Refining a minibinder against a Polaromonas outer membrane protein

The target is an outer membrane beta-barrel protein from Polaromonas. The site is a largely hydrophobic stretch of its strands, together with the helical segment at the start of the chain. The binder is a 63-residue miniprotein with two helices.

Target sequence: MKKVFLAGAIAAAFVAMPASAQWYIGGGVGSSSIRGVDGTVAPFTLTGGDSSKASVKIYGGYQITPNWGVEAQYSDLGNRDLAVRDATGALVGTGSLKASQYSVAGTGTLPLSSNFSLFGKLGISSNHGKVSSVGNSGTKTSPMIGIGVAYNFTPQLAVRFEYEDFGKFNDNNRVSGTAIRGDNYGISLKYAF

Starting binder sequence: DEEIEKLAEKIAEKGLKATILLLADPDNEEGQKLKAETIADMKELMALMIVKIAEEMEEEANN

Backbone model:
Amino acid sequence: MKKVFLAGAIAAAFVAMPASAQWYIGGGVGSSSIRGVDGTVAPFTLTGGDSSKASVKIYGGYQITPNWGVEAQYSDLGNRDLAVRDATGALVGTGSLKASQYSVAGTGTLPLSSNFSLFGKLGISSNHGKVSSVGNSGTKTSPMIGIGVAYNFTPQLAVRFEYEDFGKFNDNNRVSGTAIRGDNYGISLKYAF
Amino acid sequence: DEEIEKLAEKIAEKGLKATILLLADPDNEEGQKLKAETIADMKELMALMIVKIAEEMEEEANN
């Protein structure tokens, strides 16, 4: 069975879910880290890509039971200024790397008290990178995980602290000799409808 | 991916407004309307993301 057909059937089931108080939305900010960009391909060295930048995200989900749910997310992981230098250290080029992702994940929640819980998510992220000066872009799907804690101020309003590993942004980066990877650490507010 | 970004922005805008209105007054008519619209858009976004991810995975497997 084609993966696209199965994904279509799953998507249709989500659309058919009733508008209940189990739906939630959230948004937040954080610090994303990208690695595996920088490196040397003689005589040139690329720097600036392996860095941390401010991130912004939104997410929405459906809590199927108190412990299980599904969540979709979109994250802007920021822009990184890139520099290319020759063997003498002279600057011979510049650019920027814009990174973003969207994902769908299953979530698990473990209540520790009436207001405090641990949660995790496991899913698939579509990771995007674009070098602005040449219009070159890439997309890579990768398994992703997230882990965090949530504090509920009310049954409807919570704050989350979360670490996310989005996995690979490409399969092979010839400059660095390894895959480009990204993660995020942040805080968000969640509102349950 | 422009589709996803545009829909995410729409959800963020309407969802935030619905949240503010419903925190101030759970019976606010505009807040309830925006809540319903936001939930519908979230369903659409989840469906769109699932289909696009599956398509990307299939393309990657074929190359």

All structures and outcomes here are computational predictions, untested by experiment. Substitutions are always in the binder, and each design is compared with the parent sequence, the best one so far.

1. The first design is A47V/I53Y, both in helix 2. A47 rests against target A11, and I53 against target Y102, S103 and I124. The pair is far inferior by the score and yields no reliable pose. Either larger side chain could crowd the interface, but their effects cannot be separated.

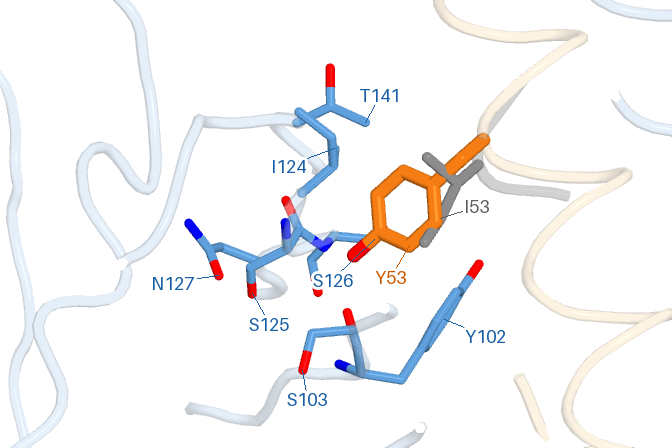
I53Y, with the variant laid onto the earlier pose, near target Y102, S103 and I124; in the close-ups, old side chains are gray, new ones orange and target residues blue. In every panel, a dashed line is a polar contact in that particular model; some don't hold up in repeat predictions, and the text doesn't count them.

2. I53M changes only the isoleucine lying on target Y102, S103 and I124. It is predicted to impair binding greatly, and the binder cannot be placed with confidence. Methionine is also hydrophobic, so the patch probably favors the compact, branched shape of isoleucine.

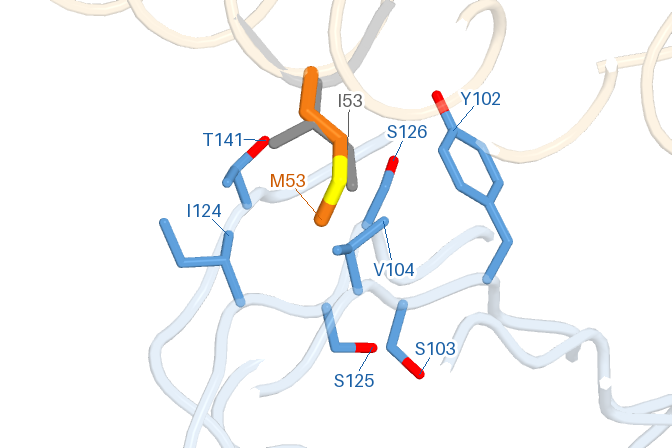
I53M beside target Y102, S103 and I124.

3. K35V/V51L alters two helix 2 positions: K35 lies against target F193, while V51 grazes target A7, G8 and A11. By the score this design is much inferior, with no dependable pose. Valine lacks lysine's reach and is less suited to a helix, though the bulkier leucine could equally be responsible.

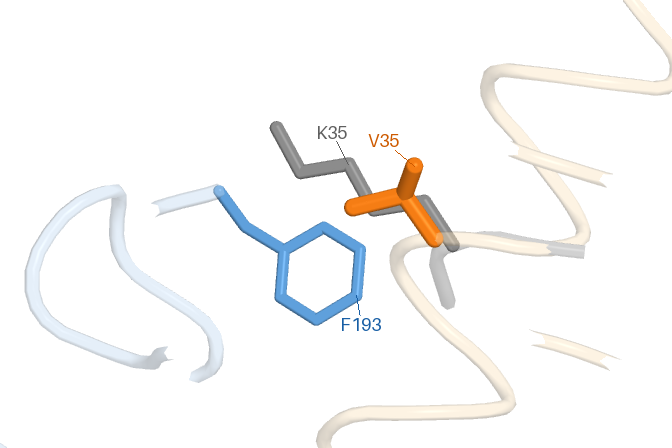
K35V near target F193, with the variant laid onto the earlier pose.

4. M42L replaces a helix 2 methionine that sits over target W23 and G60. The substitution is predicted to improve binding and joins the parent sequence. Leucine keeps these partners, while binder T38 gains contact with target I25, and binder K43 and M46 with target F14. Glycine leaves an opening beside the tryptophan, and the less flexible leucine may settle there in a way that helps its neighbors pack.

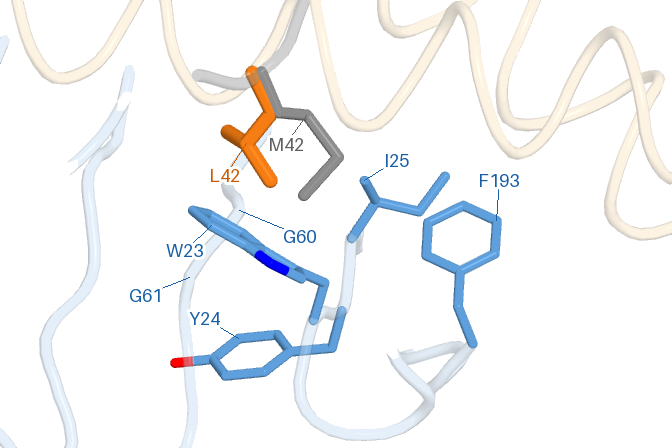
M42L with target W23, I25 and G60.

5. In K43G/E60M, both original helix 2 residues make hydrogen bonds. K43 bonds to the backbone of target V15 and M17 and also lies along target F14 and W23; E60 bonds to target T141, including its backbone. A large loss of binding is predicted, and no trustworthy pose emerges. Neither new side chain can supply those bonds, and glycine may also loosen the helix.

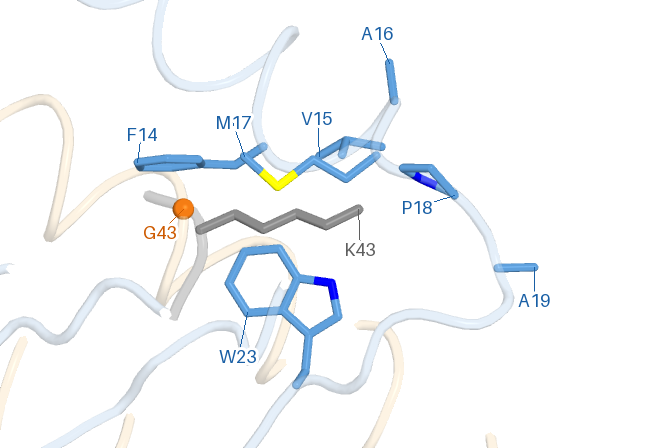
K43G among target F14, V15, M17 and W23.

6. K52R/A61E changes a lysine resting on target Y102 and an alanine near the end of helix 2 with no steady partner. This design is far superior by the score, and both substitutions are carried forward. R52 only brushes Y102, whereas E61 forms a salt bridge with target K3. Binder A54 and E58 pick up target V4 and M1 respectively, and binder V51 loses target A7. The new charge pair plausibly secures the start of the target chain, although neither substitution is tested alone.

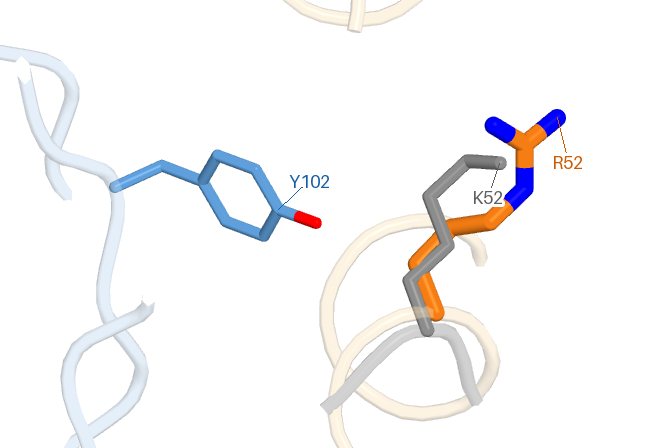
K52R next to target Y102.

7. I4M/L42H involves both helices: I4 in helix 1 touches target Y102, and L42 covers target W23 and G60. Binding is predicted to be severely impaired. The binder adopts a different pose, with M4 on target L112 and H42 against target I147, G148, F161 and Y185, hydrogen bonding to the F161 backbone. Polar histidine may be a poor match for the original greasy site, but I4M could contribute too. New contacts alone do not make a better design.

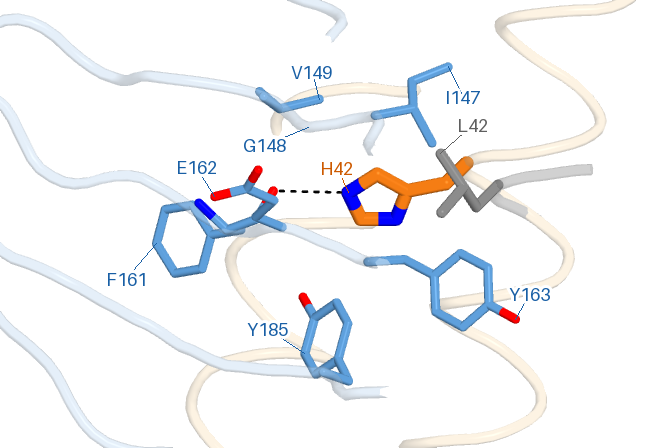
L42H near target I147, G148, F161 and Y185, with the old binder laid onto the new pose.

8. E60L replaces the glutamate that lies against target K140 and hydrogen bonds to the side chain and backbone of target T141. The result is markedly inferior by the score. Leucine finds no steady partner, and binder E56 switches from packing against T141 to hydrogen bonding with it. That bond evidently does not compensate, which suggests that this polar spot needs the carboxylate at position 60.

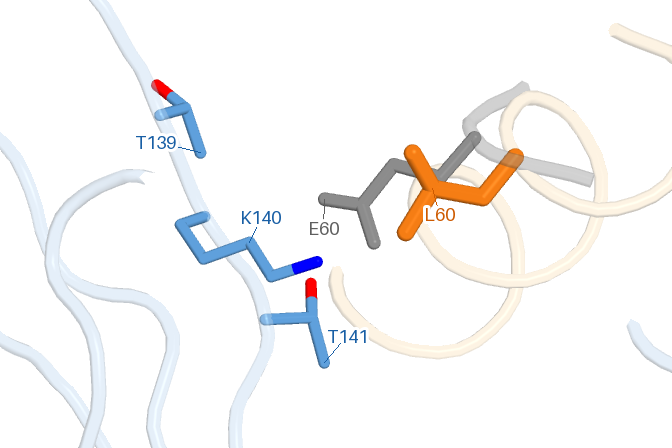
E60L beside target T139, K140 and T141.

9. A54E acts on a helix 2 alanine nestled against target V4. It is predicted to impair binding substantially. The glutamate makes only glancing contact with target L6; binder I50 gains target I10, but binder E58 loses target M1. A longer, charged side chain probably disturbs the close fit against the target's hydrophobic helix.

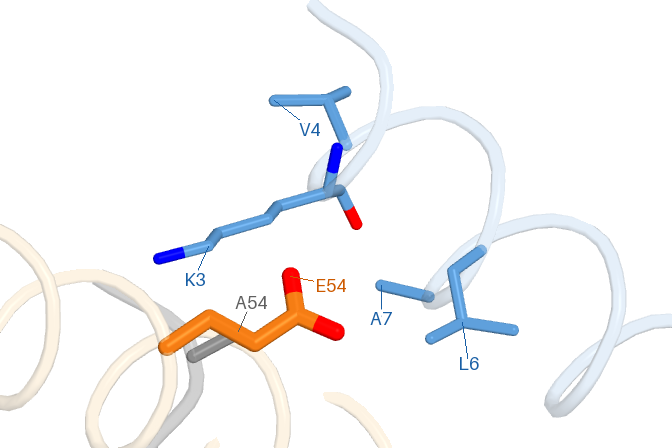
E54 of the A54E design near target V4, L6 and A7.

10. E56D/E60L changes adjacent turns of helix 2. E56 hydrogen bonds to target Y102 and S126 and touches T141, while E60 holds target K140 and T141. The score rates the design far inferior, and its placement is uncertain. Aspartate may be too short to keep the bonds of E56, but E60L already causes a large drop by itself, so the cost of E56D is unknown.

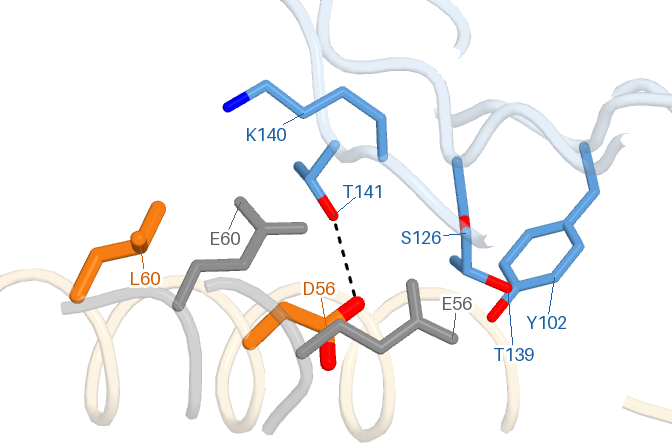
E56D/E60L with target Y102, S126, K140 and T141.

11. M49H substitutes the helix 2 methionine that spans target A72, Y102 and V104. The prediction is for greatly impaired binding, without a credible pose. A rigid, polar ring likely cannot follow this nonpolar surface as methionine does.

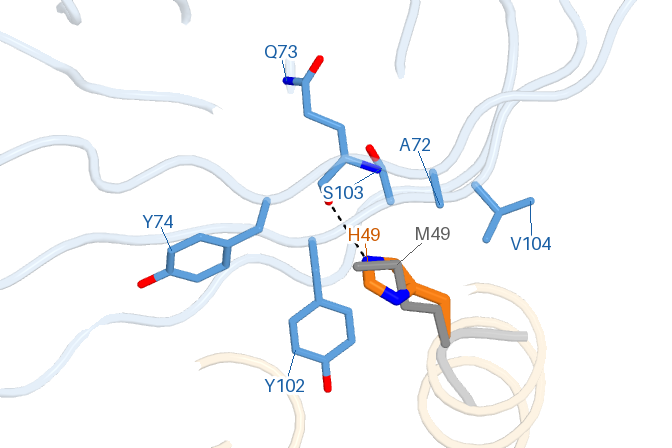
M49H facing target A72, Y102 and V104.

12. K35F/M57E replaces the lysine on target F193 and the helix 2 methionine on target T141. This combination is much inferior by the score, and no pose is well supported. Phenylalanine might fit poorly beside F193, or a further negative charge between binder E56 and E60 might be unfavorable; the pair does not tell which.

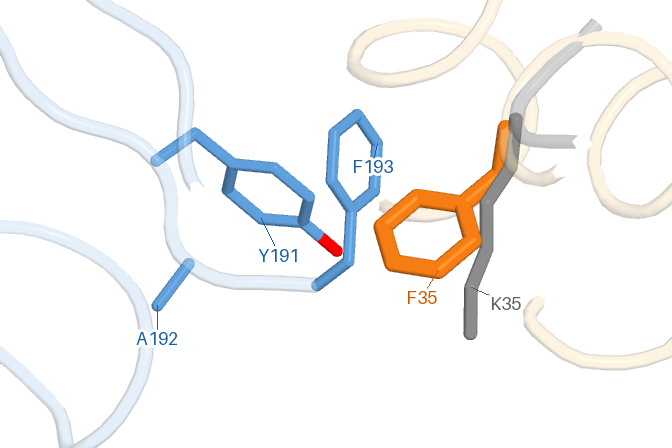
K35F near target Y191 and F193, with the variant laid onto the earlier pose.

13. D1G/T19I changes the binder's first residue, which skims target Y102, and a helix 1 threonine lying on target Y191. The design is superior by the score and becomes the parent sequence. G1 remains marginal, while I19 keeps Y191 and also reaches target I25. Binder E55 gains target V4, though binder A8 loses target Y74 and binder E56 stops packing on target T141. Exchanging a hydroxyl for more hydrocarbon seems to suit this nonpolar patch, but a contribution from D1G cannot be excluded.

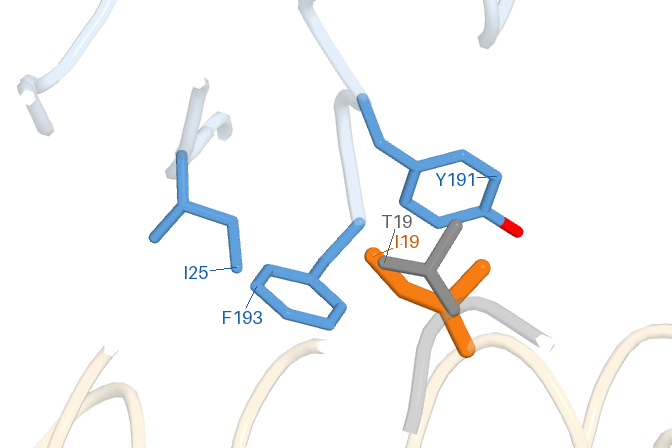
T19I with target I25, Y191 and F193.

14. In A8K/E60N, the helix 1 alanine lightly touches target I58 and Y74. E60 hydrogen bonds to target T141 and, in this parent sequence, forms a salt bridge with target K140. The pair is predicted to impair binding heavily, leaving the pose unresolved. Asparagine is polar but lacks glutamate's length and charge, and lysine may also be unwelcome beside I58 and Y74.

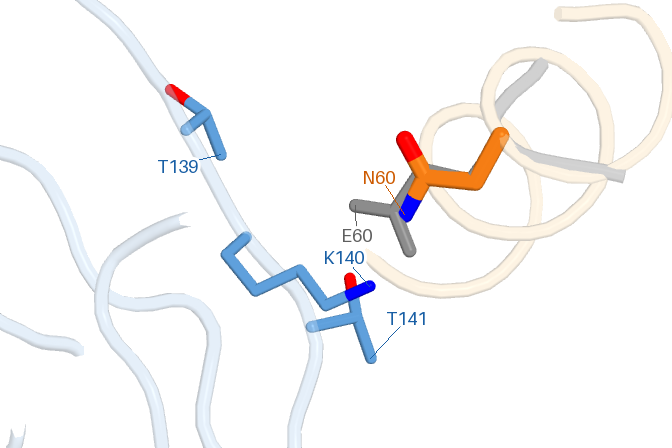
E60N beside target K140 and T141.

15. K43F/M57Q alters K43, which lies along target V15, M17 and W23 and bonds to the M17 backbone, and M57, which touches target K3 and T141. By the score it is far inferior, and no convincing pose is found. Phenylalanine cannot donate lysine's hydrogen bond, a possible cause, although the more polar glutamine may share the responsibility.

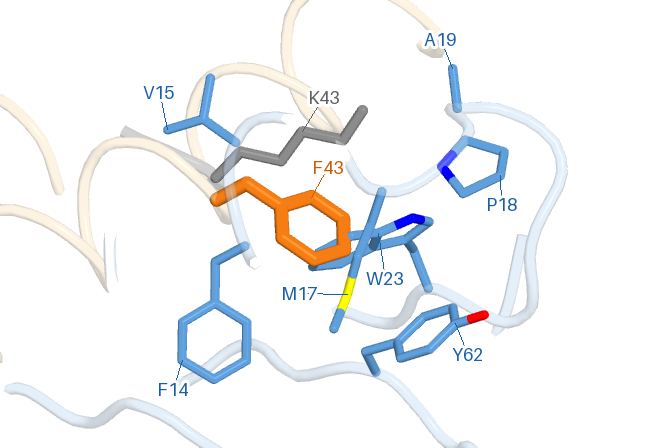
K43F near target V15, M17 and W23, with the variant laid onto the earlier pose.

16. E60Y puts an aromatic ring in place of the glutamate paired with target K140 and T141. Predicted binding is strongly impaired. Tyrosine scarcely meets target K140 and D171, while binder K43 gains a hydrogen bond to the target V15 backbone and binder E56 one to T141. As with leucine, bonds gained elsewhere apparently cannot replace those of the carboxylate.

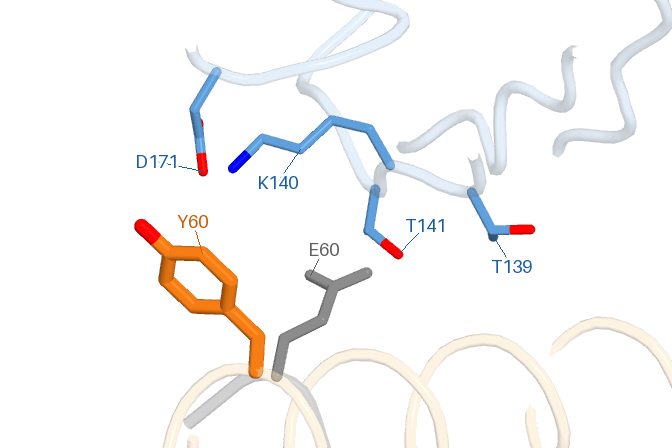
E60Y near target K140, T141 and D171.

The best design overall is design 13, which carries D1G/T19I/M42L/K52R/A61E. It is far superior to the starting binder by the score, and its interface is predicted with confidence.

Final binder sequence: GEEIEKLAEKIAEKGLKAIILLLADPDNEEGQKLKAETIADLKELMALMIVRIAEEMEEEENN

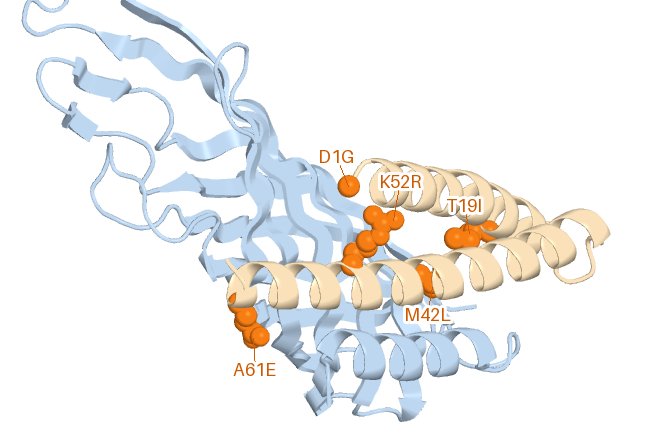
The final complex, with the target pale blue, the binder pale orange and side chains that differ from the start as orange spheres.

For this target, the predictions favor a closely fitted hydrophobic face on helix 2: leucine at 42 over target W23 and G60, methionine at 49 over target A72, Y102 and V104, isoleucine at 53 beside target I124, and a small alanine at 54 against target V4. Binder I39, M46 and I50 complete that face but are never varied. In helix 1, isoleucine at 19 appears to suit target I25 and Y191.

Polar anchors border this face. The clearest is glutamate at 60, which engages target K140 and T141. With evidence only from paired substitutions, the predictions also favor E61 opposite target K3, E56 bonded to target Y102 and S126, and K43 reaching the target M17 backbone. They argue against removing the carboxylate at 60, putting polar or charged groups into the hydrophobic face, and assuming that one nonpolar side chain can stand in for another.